# Reshaping a nanobody against a Bacteroidales DUF4625 protein

The surface covered by this nanobody was a patch of strands and adjoining loops on a DUF4625 domain-containing protein from Bacteroidales, where small hydrophobic side chains lay among charged and polar ones. All structures and outcomes here were computed, and none was measured in a laboratory.

Target sequence, possibly a single domain: MLVSCDKDEKADVTKPEIKLNAPKEGAVLKIGDKHGVHFDMDLSDDVMLKSYLIEIHSNFDNHTHTKSGDGTVAFSFKKSYDVSGKKNAHIHHHDIQIPENATPGKYHLMVYCTDAAGNEQRIPERNIVLSKDAPDHDGHHHEH

Starting nanobody: EVQLVESGGGLVQAGGSLRLSCVASGITSENLIIAWYRQPPGNERDWVATIAHEFKAYADSVKGRFTVSRDNAKNTLYLQMNSLEPEDTATYYCWDLRRKIWGQGTLVTVSS

Numbering runs sequentially along each chain, without an antibody scheme. At the start, the binder's CDR2 loop set F55 against target P104, G105, V129 and S131, and A57 and Y58 against target K106. From CDR1 and CDR3, I33 and R98 met target D133, while L97 met target V28. In the framework, W47 covered target E25, G26 and N127, and D60 and K63 formed salt bridges with target K106 and D61, respectively. Each trial altered the current lead, initially this design, and was compared with it.

## Trial 1: H53Y

With H53Y in CDR2, predicted affinity fell. The histidine had no steady target contact, and the tyrosine variant could not be placed reliably. The larger ring may have suited the loop poorly, but no lost contact explained the result. The starting design stayed the lead.

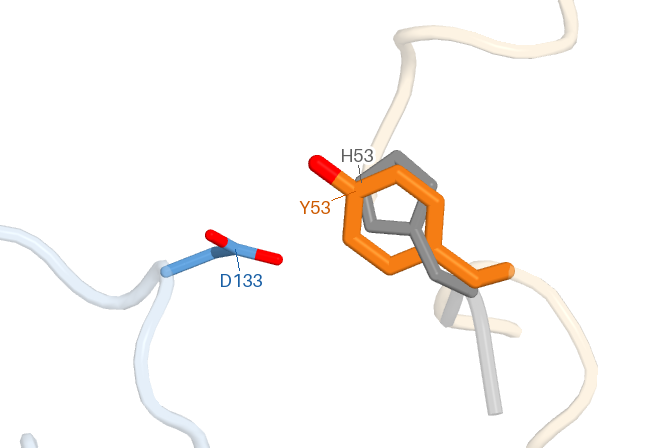
H53Y is overlaid on the earlier pose near target D133, with the old side chain gray, the new one orange and target residues blue. Dashes in these pictures mark polar contacts in a single prediction; a bond that most other predictions lack is treated as absent in the text.

## Trial 2: L32A

L32A in CDR1 made the modelled interaction stronger. Neither side chain held a contact with the target, but neighboring I33 gained contacts with target V28 and A134, while binder F55 lost target G105. Removing bulk may have let CDR1 settle closer. This variant became the current lead.

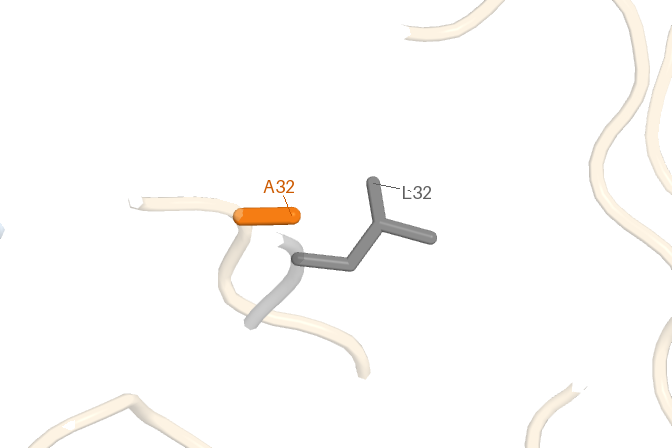
L32A is shown with no target residue close enough to draw.

## Trial 3: F55Y and Y58N

Computed binding went down with F55Y and Y58N, both in CDR2. Tyrosine 55 kept phenylalanine's contacts with target V129 and S131 and added P104 and G105. Asparagine 58 preserved the backbone hydrogen bond to target K106. However, binder I33 lost target V28 and A134, which may have outweighed the gains. Neither replacement could be blamed individually, and both were dropped.

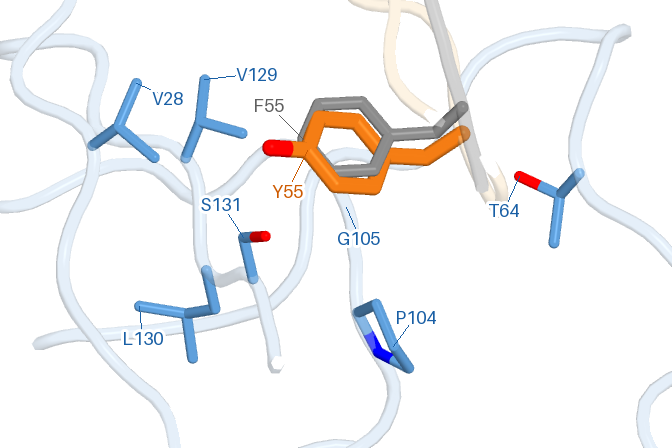
F55Y is shown among target P104, G105, V129 and S131.

## Trial 4: E54D

Predicted binding was much weaker after E54D in CDR2. The glutamate had rested on target P104 and hydrogen-bonded to S131 and the K132 backbone, despite the like charge of nearby D133. The variant had no dependable pose. Aspartate keeps the charge but is one carbon shorter, so it probably could not reach the same partners. E54 was retained.

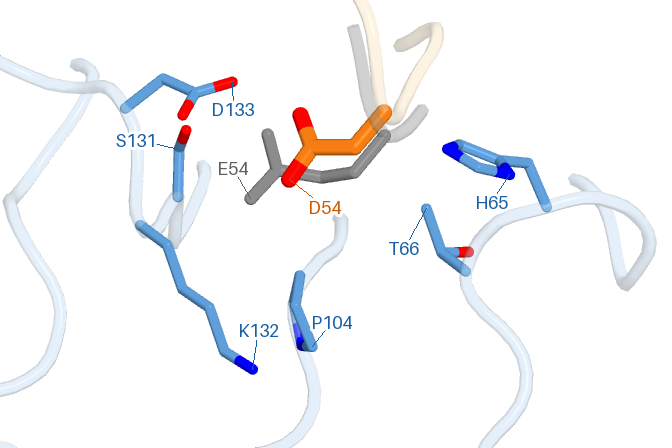
E54D is shown near target P104, S131, K132 and D133.

## Trial 5: K100H

K100H in CDR3 was computed to be strongly unfavorable. The lysine had formed a salt bridge with target D138, and with histidine the binder's placement became uncertain. Shorter and mostly uncharged at neutral pH, histidine was presumably a poor partner for that carboxylate. The lead kept K100.

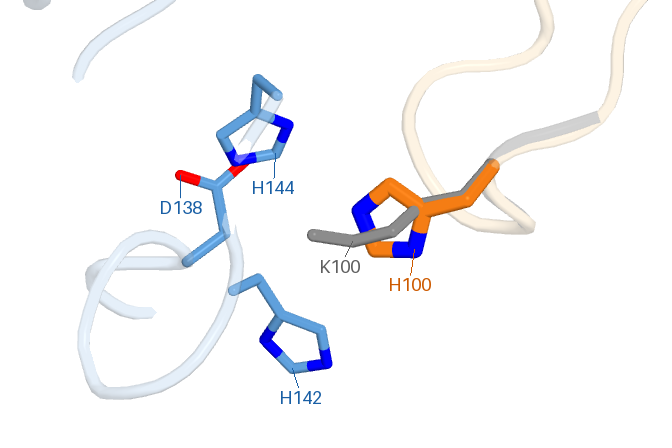
K100H is overlaid on the earlier pose near target D138, H142 and H144.

## Trial 6: F55S and R98F

Combining F55S in CDR2 with R98F in CDR3 made predicted affinity fall steeply. F55 had covered target V129 and S131, while R98 had hydrogen-bonded to the target's D133 backbone and leaned on P135. No credible complex emerged. Serine offers little hydrophobic surface and phenylalanine's side chain cannot donate a hydrogen bond, so either could have been responsible. Neither was kept.

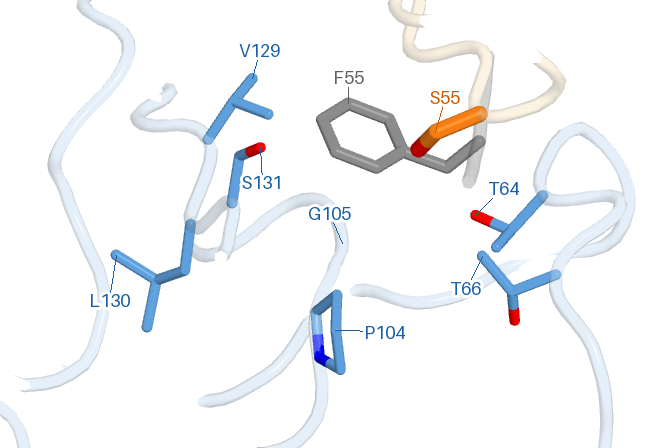
F55S is overlaid on the earlier pose beside target P104, G105, V129 and S131.

## Trial 7: L97M

The modelled interaction got much weaker with L97M in CDR3. Leucine had nestled against target V28 and P135, whereas the methionine variant lacked a trustworthy pose. Both side chains are hydrophobic, suggesting that shape or methionine's greater flexibility mattered. L97 stayed.

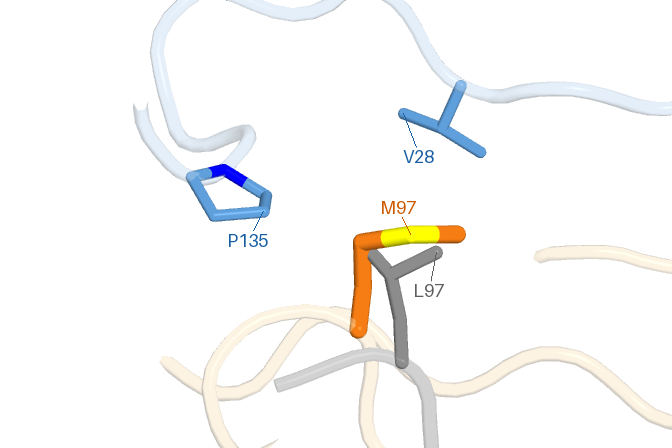
L97M is shown beside target V28 and P135.

## Trial 8: R98F

R98F alone sent computed binding sharply down. Arginine's hydrogen bond to the target's D133 backbone and its contact with P135 gave way to an unresolved interface. This acidic loop probably suited a long, positive hydrogen-bond donor better than a nonpolar ring. The replacement was sufficient for a loss like that in trial 6, leaving the effect of F55S unknown. It was discarded.

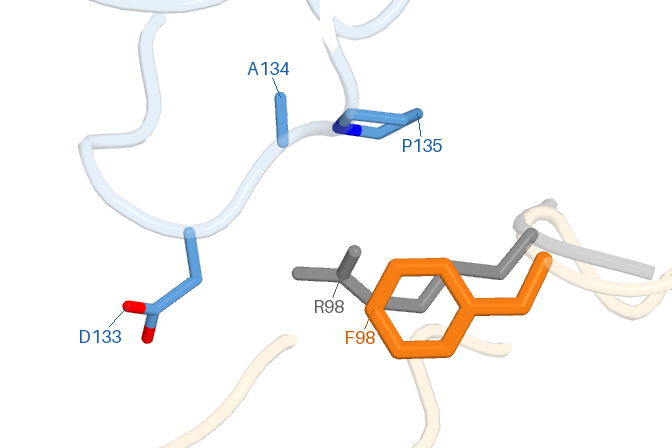
R98F is overlaid on the earlier pose near target D133, A134 and P135.

## Trial 9: F55H and K100F

F55H and K100F together were computed to be highly unfavorable. The lead had F55 on target V129 and S131 and K100 paired with target D138, but the variant could not be positioned with confidence. Loss of the positive charge at 100 would fit trial 5, although the more polar ring at 55 may also have contributed. The lead was unchanged.

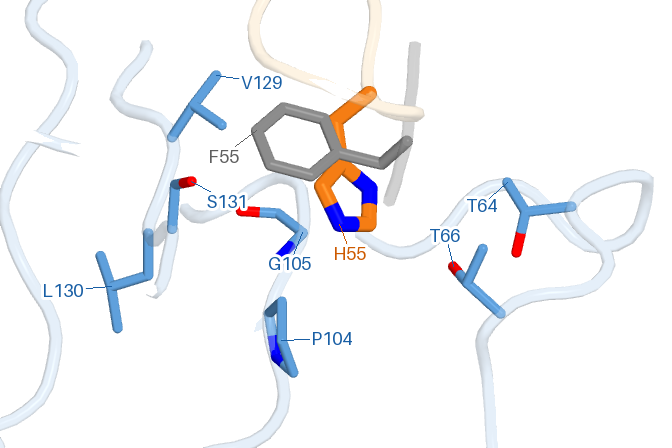
F55H is shown among target P104, G105, V129 and S131.

## Trial 10: T50Y

Predicted binding was weaker with T50Y in CDR2. Threonine had only grazed target G26 and V28, and tyrosine left the pose in doubt. A large ring may have crowded a space that accommodated a small side chain. T50 remained.

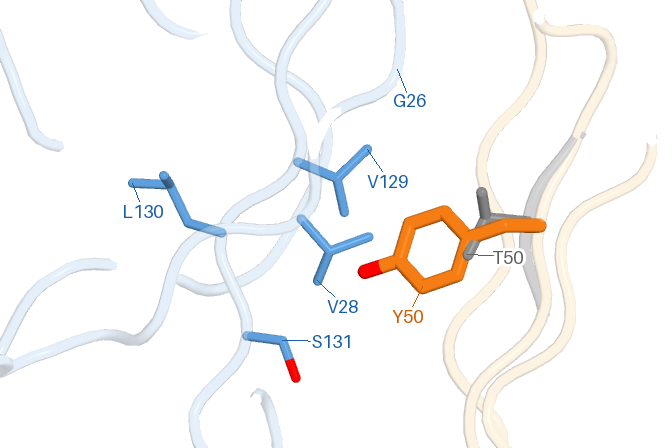
T50Y is overlaid on the earlier pose near target G26, V28 and V129.

## Trial 11: F55K

After F55K, predicted affinity fell a long way. Phenylalanine had lain across target V129 and S131, while lysine produced no reliable arrangement. Burying a charge against this largely nonpolar patch would be costly, a plausible reason for the loss. The replacement was not kept.

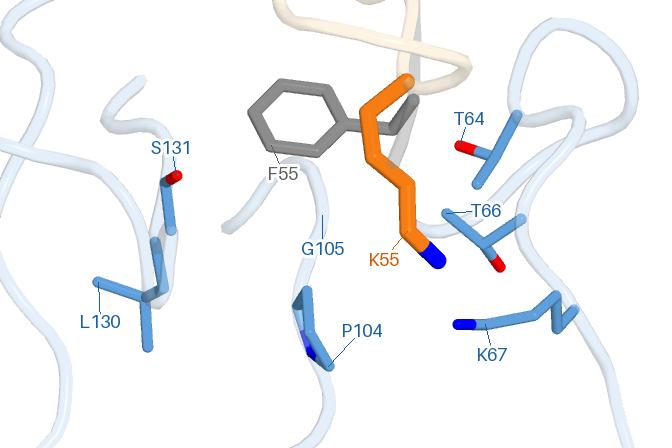
F55K is overlaid on the earlier pose near target P104, G105 and S131.

## Trial 12: I33L

I33L in CDR1 left computed binding about the same. Isoleucine had touched target V28, D133 and A134, and leucine kept only A134. Elsewhere, binder F55 regained target G105 and binder L97 lost target P135. The position apparently tolerated either isomer despite the thinner contacts. The lead kept I33.

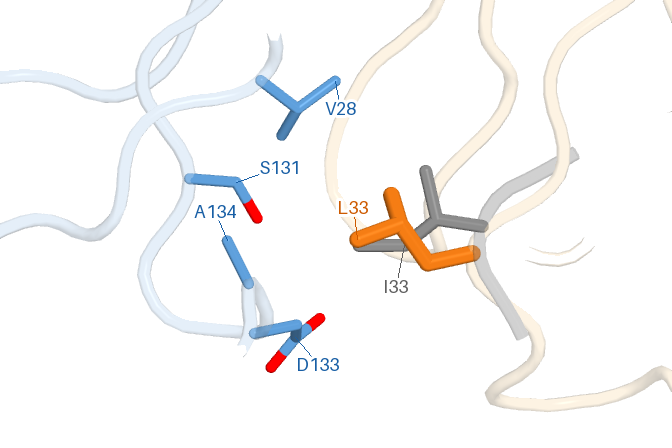
I33L is shown near target V28, D133 and A134.

## Trial 13: F55I

With F55I, the modelled interaction got much stronger. Where phenylalanine had met target V129 and S131, isoleucine met P104, G105 and V129. The pose shifted, with binder I33 losing target V28 and A134 and binder Y58 losing its backbone hydrogen bond to target K106.

A compact, branched hydrophobic side chain may have seated better here than a flat ring. The contacts alone did not explain the gain, since Y55 had reached the same residues in trial 3. F55I joined L32A in the current lead.

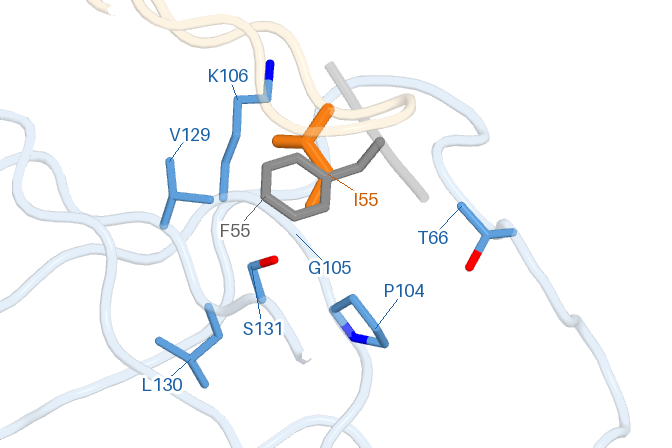
F55I is shown among target P104, G105, K106 and V129.

## Trial 14: I34L and K56R

Predicted affinity rose with I34L in CDR1 and K56R in CDR2. Position 34 had no stable target contact before or after, and arginine 56, like lysine, merely brushed target K106. Binder N31 gained target D133 and binder I33 recovered target V28 and A134, while binder R98 lost target P135. The benefit was probably indirect, through loop positioning, and could not be assigned to either replacement. Both were carried forward.

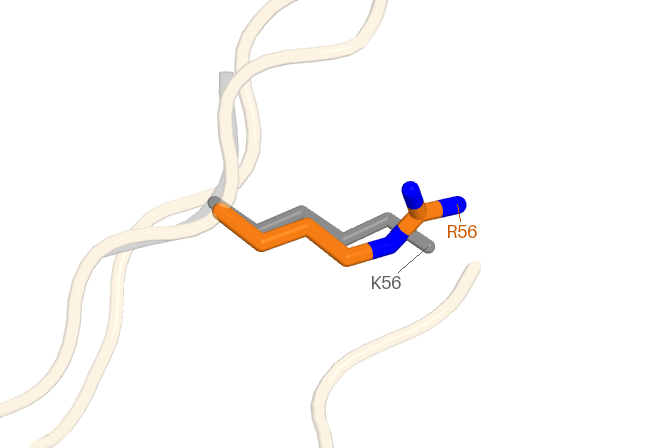
K56R is shown with no target residue within drawing distance.

## Trial 15: Y58W and L97I

Computed binding went far down with Y58W in CDR2 and L97I in CDR3. Tryptophan, like tyrosine, only skimmed target N127, and isoleucine kept leucine's contacts with target V28 and P135. Binder H53 came to rest against target D133 as binder N31 left it. These small changes explained neither the size of the loss nor which replacement caused it. Both were dropped.

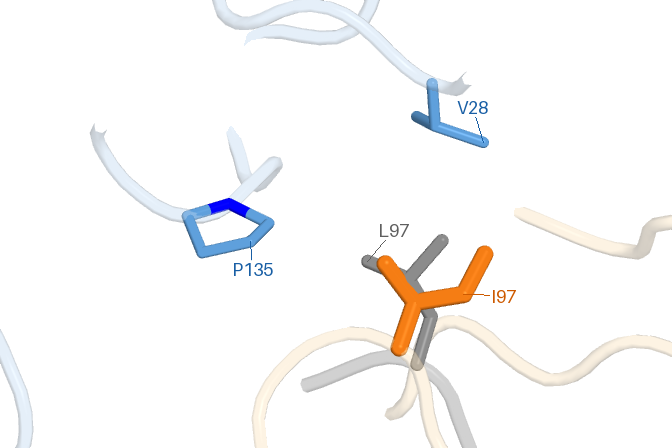
L97I is shown beside target V28 and P135.

## Trial 16: H53D and L97Y

H53D and L97Y together left predicted affinity essentially unchanged. Histidine 53 had by now formed a hydrogen bond with target D133, but aspartate, sharing that residue's charge, made no lasting contact. Tyrosine 97 kept target V28, lost P135 and added a hydrogen bond to the target's G26 backbone. A gain may have offset a loss, though neither replacement was tested alone. The lead stood.

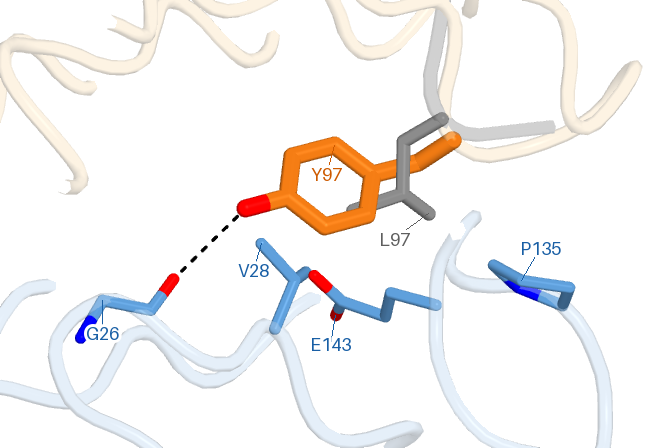
L97Y is shown near target G26, V28 and P135.

## The resulting design

The best design came from trial 14 and carried L32A, I34L, F55I and K56R. Its predicted binding was much stronger than the start's, and its interface was modelled with confidence.

Final nanobody: EVQLVESGGGLVQAGGSLRLSCVASGITSENAILAWYRQPPGNERDWVATIAHEIRAYADSVKGRFTVSRDNAKNTLYLQMNSLEPEDTATYYCWDLRRKIWGQGTLVTVSS

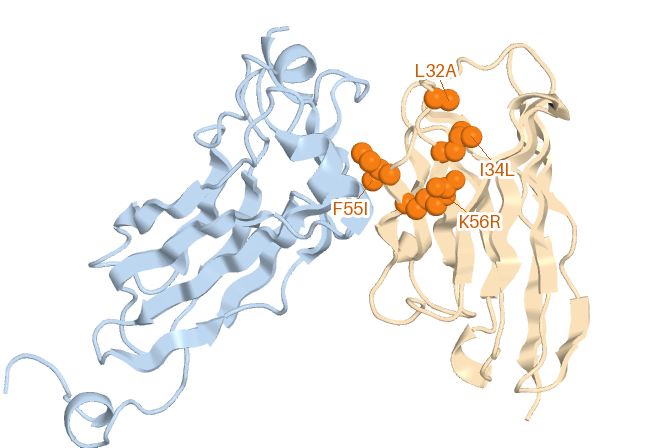
The final complex is shown with the target pale blue, the binder pale orange and the changed side chains as orange spheres.

## What the predictions favor on this target

The predictions favored hydrophobic contacts bordered by polar side chains with enough reach. Binder position 55 did best with isoleucine against target P104, G105 and V129. Near target V28, they favored isoleucine or leucine at binder 33 and leucine at 97, with tyrosine at 97 tolerated alongside H53D. Binder W47, A57 and D60 also carried the final interface but were never varied.

At the target's D133 loop, the final binder used N31 for packing and H53 and R98 for hydrogen bonds. Single replacements in an earlier lead supported keeping R98, E54 and K100, although the last two were not among the final contacts. Behind the interface, alanine at 32 was favorable, as was the L34 and R56 pair.

The predictions argued against lysine at 55, shortening E54, removing the positive charge at 98 or 100, tyrosine at 50 or 53, methionine at 97, and the F55Y with Y58N and Y58W with L97I pairs. Even conservative replacements could cost a great deal of predicted affinity on this surface.